# Side-chain swaps in a minibinder against an L,D-TPase catalytic domain-containing protein

The surface covered by this binder is a patch of strands and loops where prolines lie among acidic and basic side chains. It belongs to an L,D-TPase catalytic domain-containing protein from Alphaproteobacteria.

Target sequence: MAQSLIVRSLSWRKTRGTLTLGSITVPCALGRSGTTRFKREGDGATPAGRFELLNVYYRPDRGHRPQTQLPLEPVTPDHGWCDDPGHVRYNRPVDLPFMASHEKMWRGDRLYDIVVVLDCNMHPAVKGWGSAIFFHIAREDYRPTEGCIAVAPEHMRLILSRLGPGDDMVVL

Starting minibinder, 80 residues: MINLKKFLSDKEFYKLLDVLQKILEKKLKEALEKNAGNNGGRKKAEYYLRRNRDIFERARESGMFPLKQIYRLSVYVKEV

This is the structural model for those sequences.
Amino acid sequence: MAQSLIVRSLSWRKTRGTLTLGSITVPCALGRSGTTRFKREGDGATPAGRFELLNVYYRPDRGHRPQTQLPLEPVTPDHGWCDDPGHVRYNRPVDLPFMASHEKMWRGDRLYDIVVVLDCNMHPAVKGWGSAIFFHIAREDYRPTEGCIAVAPEHMRLILSRLGPGDDMVVL
Amino acid sequence: MINLKKFLSDKEFYKLLDVLQKILEKKLKEALEKNAGNNGGRKKAEYYLRRNRDIFERARESGMFPLKQIYRLSVYVKEV
Repeated sequence: MAQSLIVRSLSWRKTRGTLTLGSITVPCALGRSGTTRFKREGDGATPAGRFELLNVYYRPDRGHRPQTQLPLEPVTPDHGWCDDPGHVRYNRPVDLPFMASHEKMWRGDRLYDIVVVLDCNMHPAVKGWGSAIFFHIAREDYRPTEGCIAVAPEHMRLILSRLGPGDDMVVL
Repeated sequence: MINLKKFLSDKEFYKLLDVLQKILEKKLKEALEKNAGNNGGRKKAEYYLRRNRDIFERARESGMFPLKQIYRLSVYVKEV
């Protein structure tokens, strides 16, 4: 039976929320602009909606492989993600070096030590409706994201151990 | 990604990609059929079918052989 990760923003602090899977509820960080049903590239908001959990990238050099039934693969230093609304690869993985605007998935910080790709504006991607909206690791202080959903590393590992293909995230 | 064009003509390279894509697609469709009554398994197979299309699309655009990505698909196919 498919499961849903339920994400709710706090009524008094829209850049913070809770993420619930069954009986497990953990804190999460949300976009610096709160949530929106009308996500646009660069708006800093977490998109509201239902998003399938597609696959997981992890840093093979930073801790053990996450336990999960979701498709799982290591990230590499040449792994990019295109965020240029004008490029044919908008909101898709690319190989570095890459000439258009992109994120590097191999970061210096720990935010992308584990990244869950959400089916948000991907199949097909609509120009400018947002890109690179992931479920990833929060900073220790849970400071706001640019639109992603983020949890502590120990919470991510626990949650991933319970997830598999067909499960989704619902951002309220 | 590796450059096989040191050893293959362009015609041979693209033919190799076409043959490999078709073989993997057939095996992934078989995985989809094996998992028709299992929602999680079906979704996983659907993911890898989409990934197969993307891998070979990128290979045709780049002219580079996607050895690492094919290997990852083969691991999934063997597990099913």

All structures were modelled and all binding effects predicted from them, with nothing measured. At the start, the binder met the target mainly through helix 2, which lay against target P71 and P165 and formed salt bridges with target E52, E73, R89 and D95. Each round applied one or more swaps to the running best and was judged against it.

## Round 1: N3→K + K43→R + D54→K

Following N3→K + K43→R + D54→K, the binder was predicted to hold the target less tightly. In helix 2, K43 had paired with target E52 and D54 with target R89, while loop residue N3 had no lasting contact. The variant could not be placed reliably on the target. A lysine facing R89 may have been repelled, but that swap was not tested alone. The starting design remained the running best.

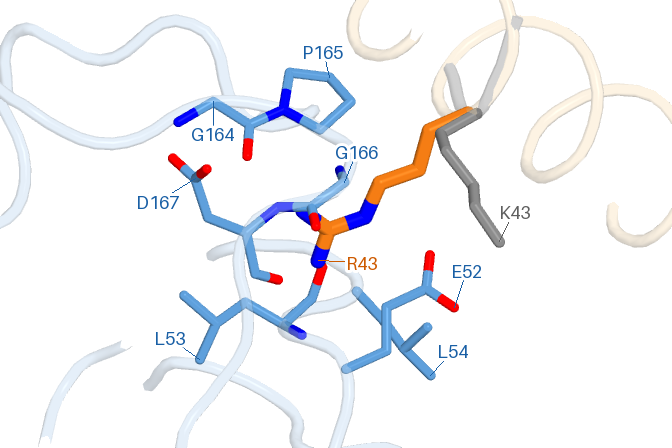
Binder K43→R near target E52, P165 and G166, with the old side chain gray, the new one orange and target residues blue. Only one of the repeated predictions is pictured each time, with dashes for its possible hydrogen bonds; the discussion ignores those that don't recur across predictions.

## Round 2: G40→V + P66→T + V75→F

The G40→V + P66→T + V75→F variant was expected to bind far more tightly than the running best. In helix 2, G40 had only grazed target P165, whereas valine rested against both P165 and target Q69. In helix 3, V75 had made no steady contact, but phenylalanine reached target L72, E73 and P74. Loop position 66 had no steady partner before or after.

Elsewhere, binder Y48 gained a hydrogen bond to the backbone of target L72, and binder Q69 another to target D95. The larger nonpolar side chains probably filled gaps at the interface, although no single swap could be credited. All three were carried forward.

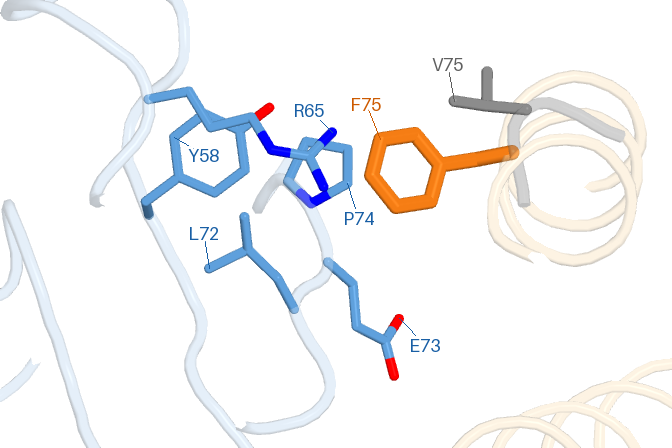
Binder V75→F beside target L72, E73 and P74.

## Round 3: K43→L + R72→K + E79→R

For K43→L + R72→K + E79→R, the prediction was greatly reduced binding. Binder K43 had touched target P165. In helix 3, R72 had hydrogen-bonded to target T76 and bridged target D78 and D95, while E79 had paired with target R65. No dependable complex emerged, and the swaps were dropped. Lysine may be unable to reproduce arginine's branching network, and R79 would presumably face a like charge.

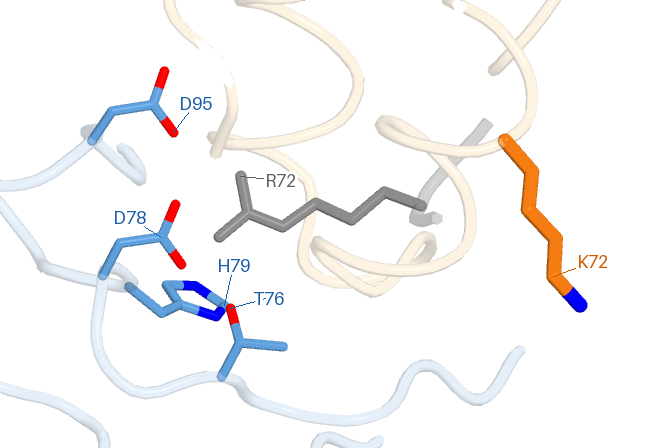
Binder R72→K among target T76, D78, H79 and D95.

## Round 4: R51→D + R58→E + R72→L

Grafting R51→D + R58→E + R72→L onto the running best severely loosened its predicted grip. The helix 2 residues R51 and R58 had formed salt bridges with target E73 and D95, respectively, and R72 with target D78 and D95. The variant's placement was uncertain, but offering these acidic groups carboxylates and a leucine plausibly destroyed the charge match. It was not kept.

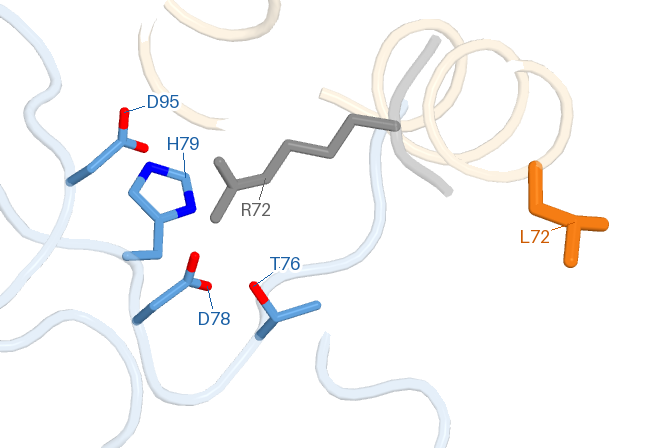
Binder R72→L with target T76, D78, H79 and D95.

## Round 5: Y76→N

With Y76→N in place, predicted binding fell. The helix 3 tyrosine had lain against target E73 and hydrogen-bonded to it, whereas asparagine made no steady contact. Binder Q69, Y71 and F75 also lost contacts along the same helix. Asparagine can donate hydrogen bonds but was probably too short to do so here, and Y76 stayed.

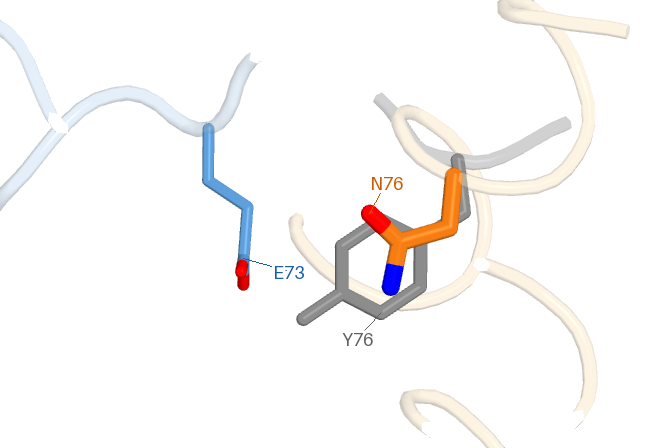
Binder Y76→N and target E73.

## Round 6: E79→K

As a result of E79→K, computed affinity decreased sharply. The salt bridge from the end of helix 3 to target R65 disappeared, and lysine found no replacement partner. A new pairing of binder E57 with target R89 did not make up the loss. This single swap suggested that position 79 needs a negative charge, in keeping with the arginine variant of round 3. E79 was retained.

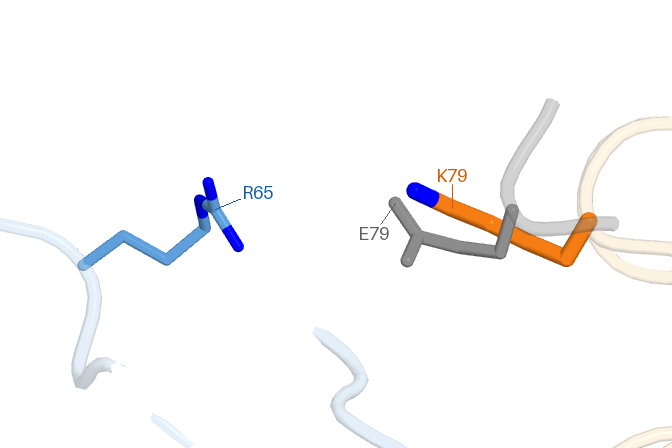
Binder E79→K and target R65.

## Round 7: K44→M + D54→L + Y76→M

Following K44→M + D54→L + Y76→M, the design was predicted to bind far less tightly. Binder K44, in helix 2, had leaned on target P71, D54 had paired with target R89, and Y76 had bonded to target E73. Modelling gave no trustworthy arrangement, and the set was discarded. The nonpolar replacements could supply neither the salt bridge nor the hydrogen bond, which may account for the loss.

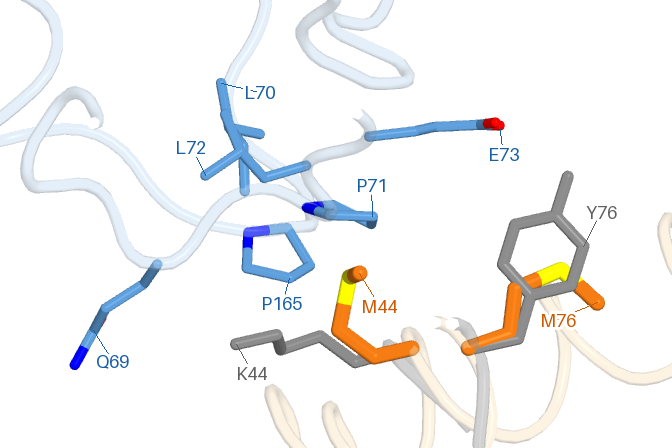
Binder K44→M and Y76→M with target Q69, P71, E73 and P165.

## Round 8: N39→Y

The N39→Y variant was expected to bind more tightly than the running best. Asparagine at this helix 2 position had no regular partner, while tyrosine settled against target P165. Aromatic rings often stack favorably on proline, and that added contact was the likely source of the gain. Y39 was carried forward.

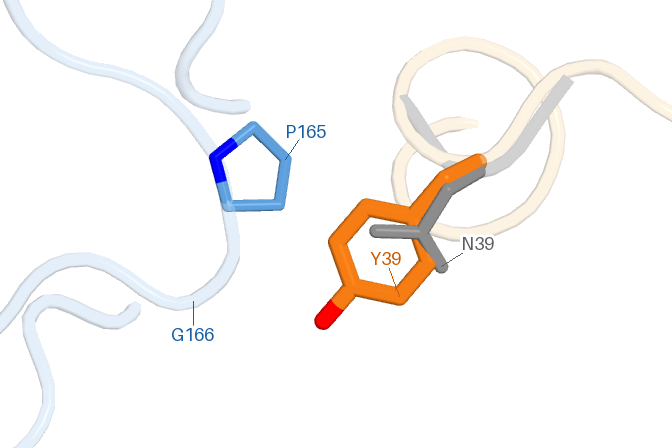
Binder N39→Y beside target P165 and G166.

## Round 9: T66→K

The prediction for T66→K was reduced binding. The loop threonine had only brushed target D78, and lysine formed no lasting contact despite its complementary charge. Nearby binder K68 also lost its contact with D78. A local disturbance was possible, but the contacts did not fully explain the result. T66 was kept.

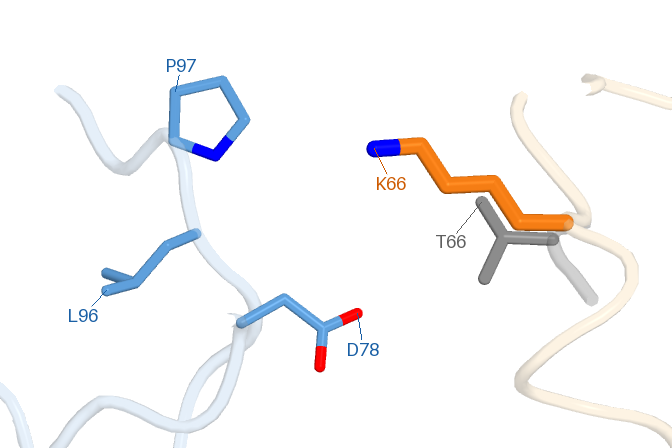
Binder T66→K near target D78, L96 and P97.

## Round 10: Y48→V + R51→Y + D54→Y

Introducing Y48→V + R51→Y + D54→Y greatly weakened the modelled grip. Along helix 2, Y48 had bonded to the backbone of target L72, R51 had paired with target E73, and D54 with target R89 and R92. The variant had no well-defined binding position and was set aside. Valine lacks the hydroxyl and tyrosine the charge that these interactions used, so any of the swaps could have contributed.

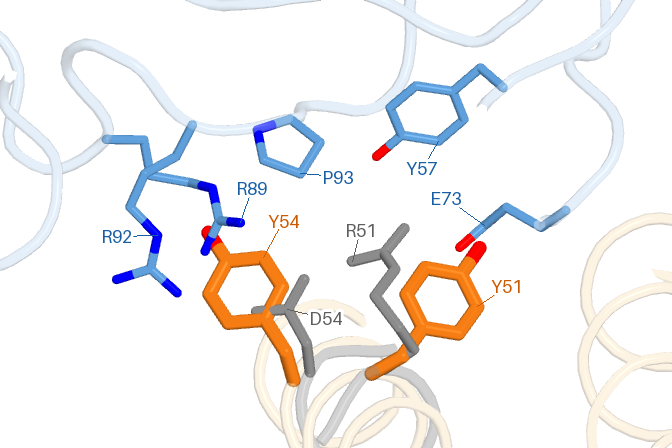
Binder R51→Y and D54→Y with target E73, R89, R92 and P93.

## Round 11: R58→A

With R58→A in place, predicted binding rose. By this stage, the helix 2 arginine sat against the like-charged target R89 and no longer bridged to target D95. Alanine instead nestled against D95. Binder E57 gained a salt bridge to R89 as D54 lost its own, and binder Y47 and R51 gained contacts with target E73 and P93, respectively. Relief of repulsion probably let the helix settle, and A58 was carried forward.

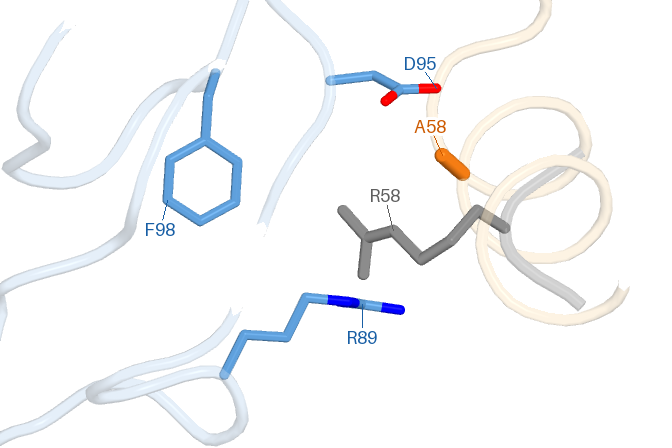
Binder R58→A near target R89, D95 and F98.

## Round 12: Y39→D

As a result of Y39→D, computed affinity dropped steeply. The swap removed the ring that had covered target P165, and the complex could no longer be modelled with confidence. Asparagine had been tolerated here without that contact, so the negative charge may have carried an additional cost. Y39 stayed.

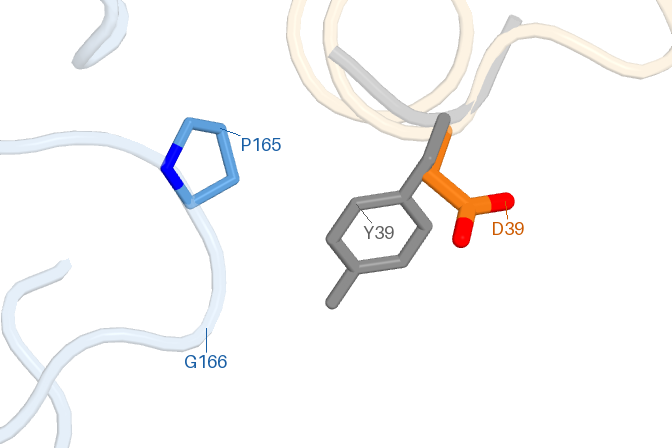
Binder Y39→D beside target P165 and G166.

## Round 13: R51→F

Following R51→F, the binder was predicted to attach far more weakly. Arginine had combined a salt bridge to target E73 with a contact to target P93, and no reliable placement was found for the variant. Phenylalanine might suit a proline but cannot balance a carboxylate, so charge appeared important, consistent with the earlier aspartate and tyrosine variants. R51 was retained.

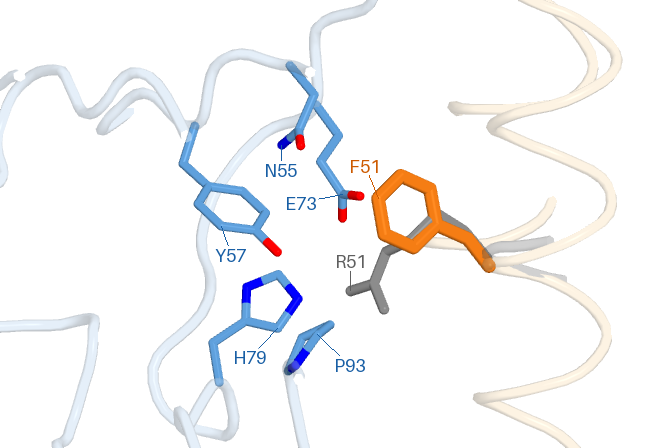
Binder R51→F among target Y57, E73 and P93.

## Round 14: Y48→Q + R51→W + K68→N

The Y48→Q + R51→W + K68→N variant was expected to bind much more weakly than the running best. Binder Y48 had engaged target L72, R51 target E73 and P93, and the helix 3 residue K68 target P77 and D78. The new contacts could not be resolved, and the set was dropped. Given round 13, losing R51 may have been enough, leaving the cost of the other swaps unknown.

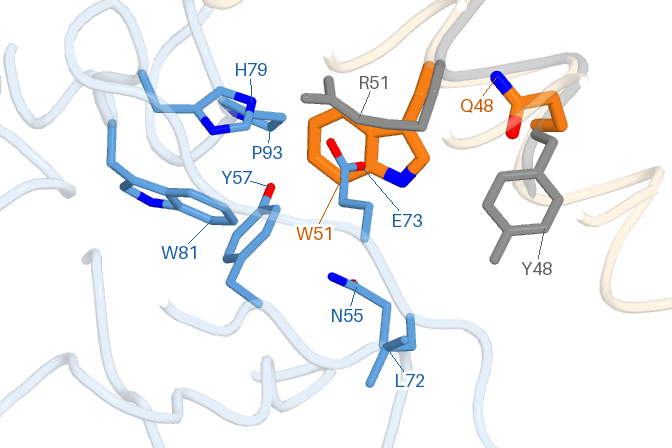
Binder R51→W and Y48→Q with target L72, E73 and P93.

## Round 15: Q69→K + R72→K + F75→W

For Q69→K + R72→K + F75→W, the prediction was a large loss of binding. In helix 3, K69 replaced a hydrogen bond to target D95 with a salt bridge, and W75 touched target L72 as well as E73 and P74. K72, however, merely skimmed target E73 and T76, giving up arginine's network with target T76, D78, H79 and D95. That loss seemed the likeliest cause, though it was not isolated. None of the swaps was kept.

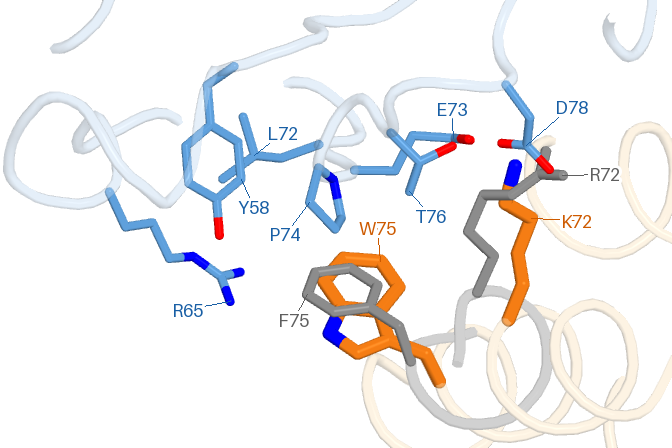
Binder F75→W and R72→K with target L72, E73, P74, T76 and D78.

## The design with N39→Y + G40→V + R58→A + P66→T + V75→F

The overall best was the round 11 design, which had a confidently modelled interface and was predicted to bind far better than the start.

Final sequence: MINLKKFLSDKEFYKLLDVLQKILEKKLKEALEKNAGNYVGRKKAEYYLRRNRDIFEAARESGMFTLKQIYRLSFYVKEV

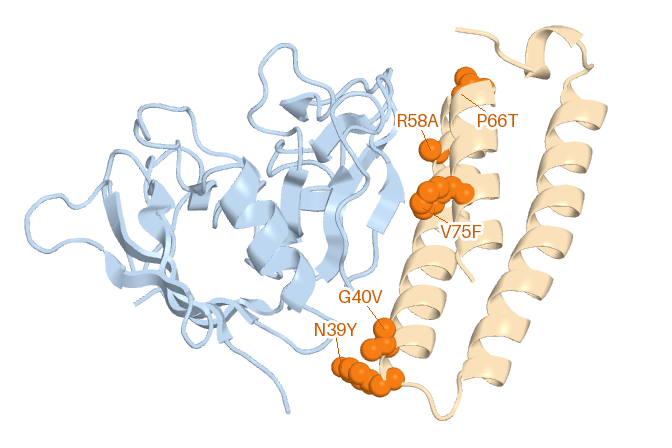
The whole final complex, with the target pale blue, the binder pale orange and side chains that differ from the start as orange spheres.

## What this target wants from a binder

The predictions favored aromatic and nonpolar side chains over the target's prolines: binder Y39 and V40 at P165, Y47 at P71, and Y71 and F75 at P74. Of these, only position 39 was varied alone. Tyrosine also suited binder positions 48 and 76, where it could hydrogen-bond to the target's L72 backbone and to E73, respectively.

Around these contacts, the predictions favored matched charges: binder R51 against target E73, R72 against target D78 and D95, and E79 against target R65. Acidic residues at binder positions 54, 57 and 61 faced target R92 and R89, and a small, neutral side chain was preferred to arginine at 58.

On the binder, single swaps argued against aspartate at 39, phenylalanine at 51, asparagine at 76, and lysine at 66 or 79. Combined swaps suggested, less directly, keeping Y48 and D54 and avoiding even the conservative exchange of R72 for lysine.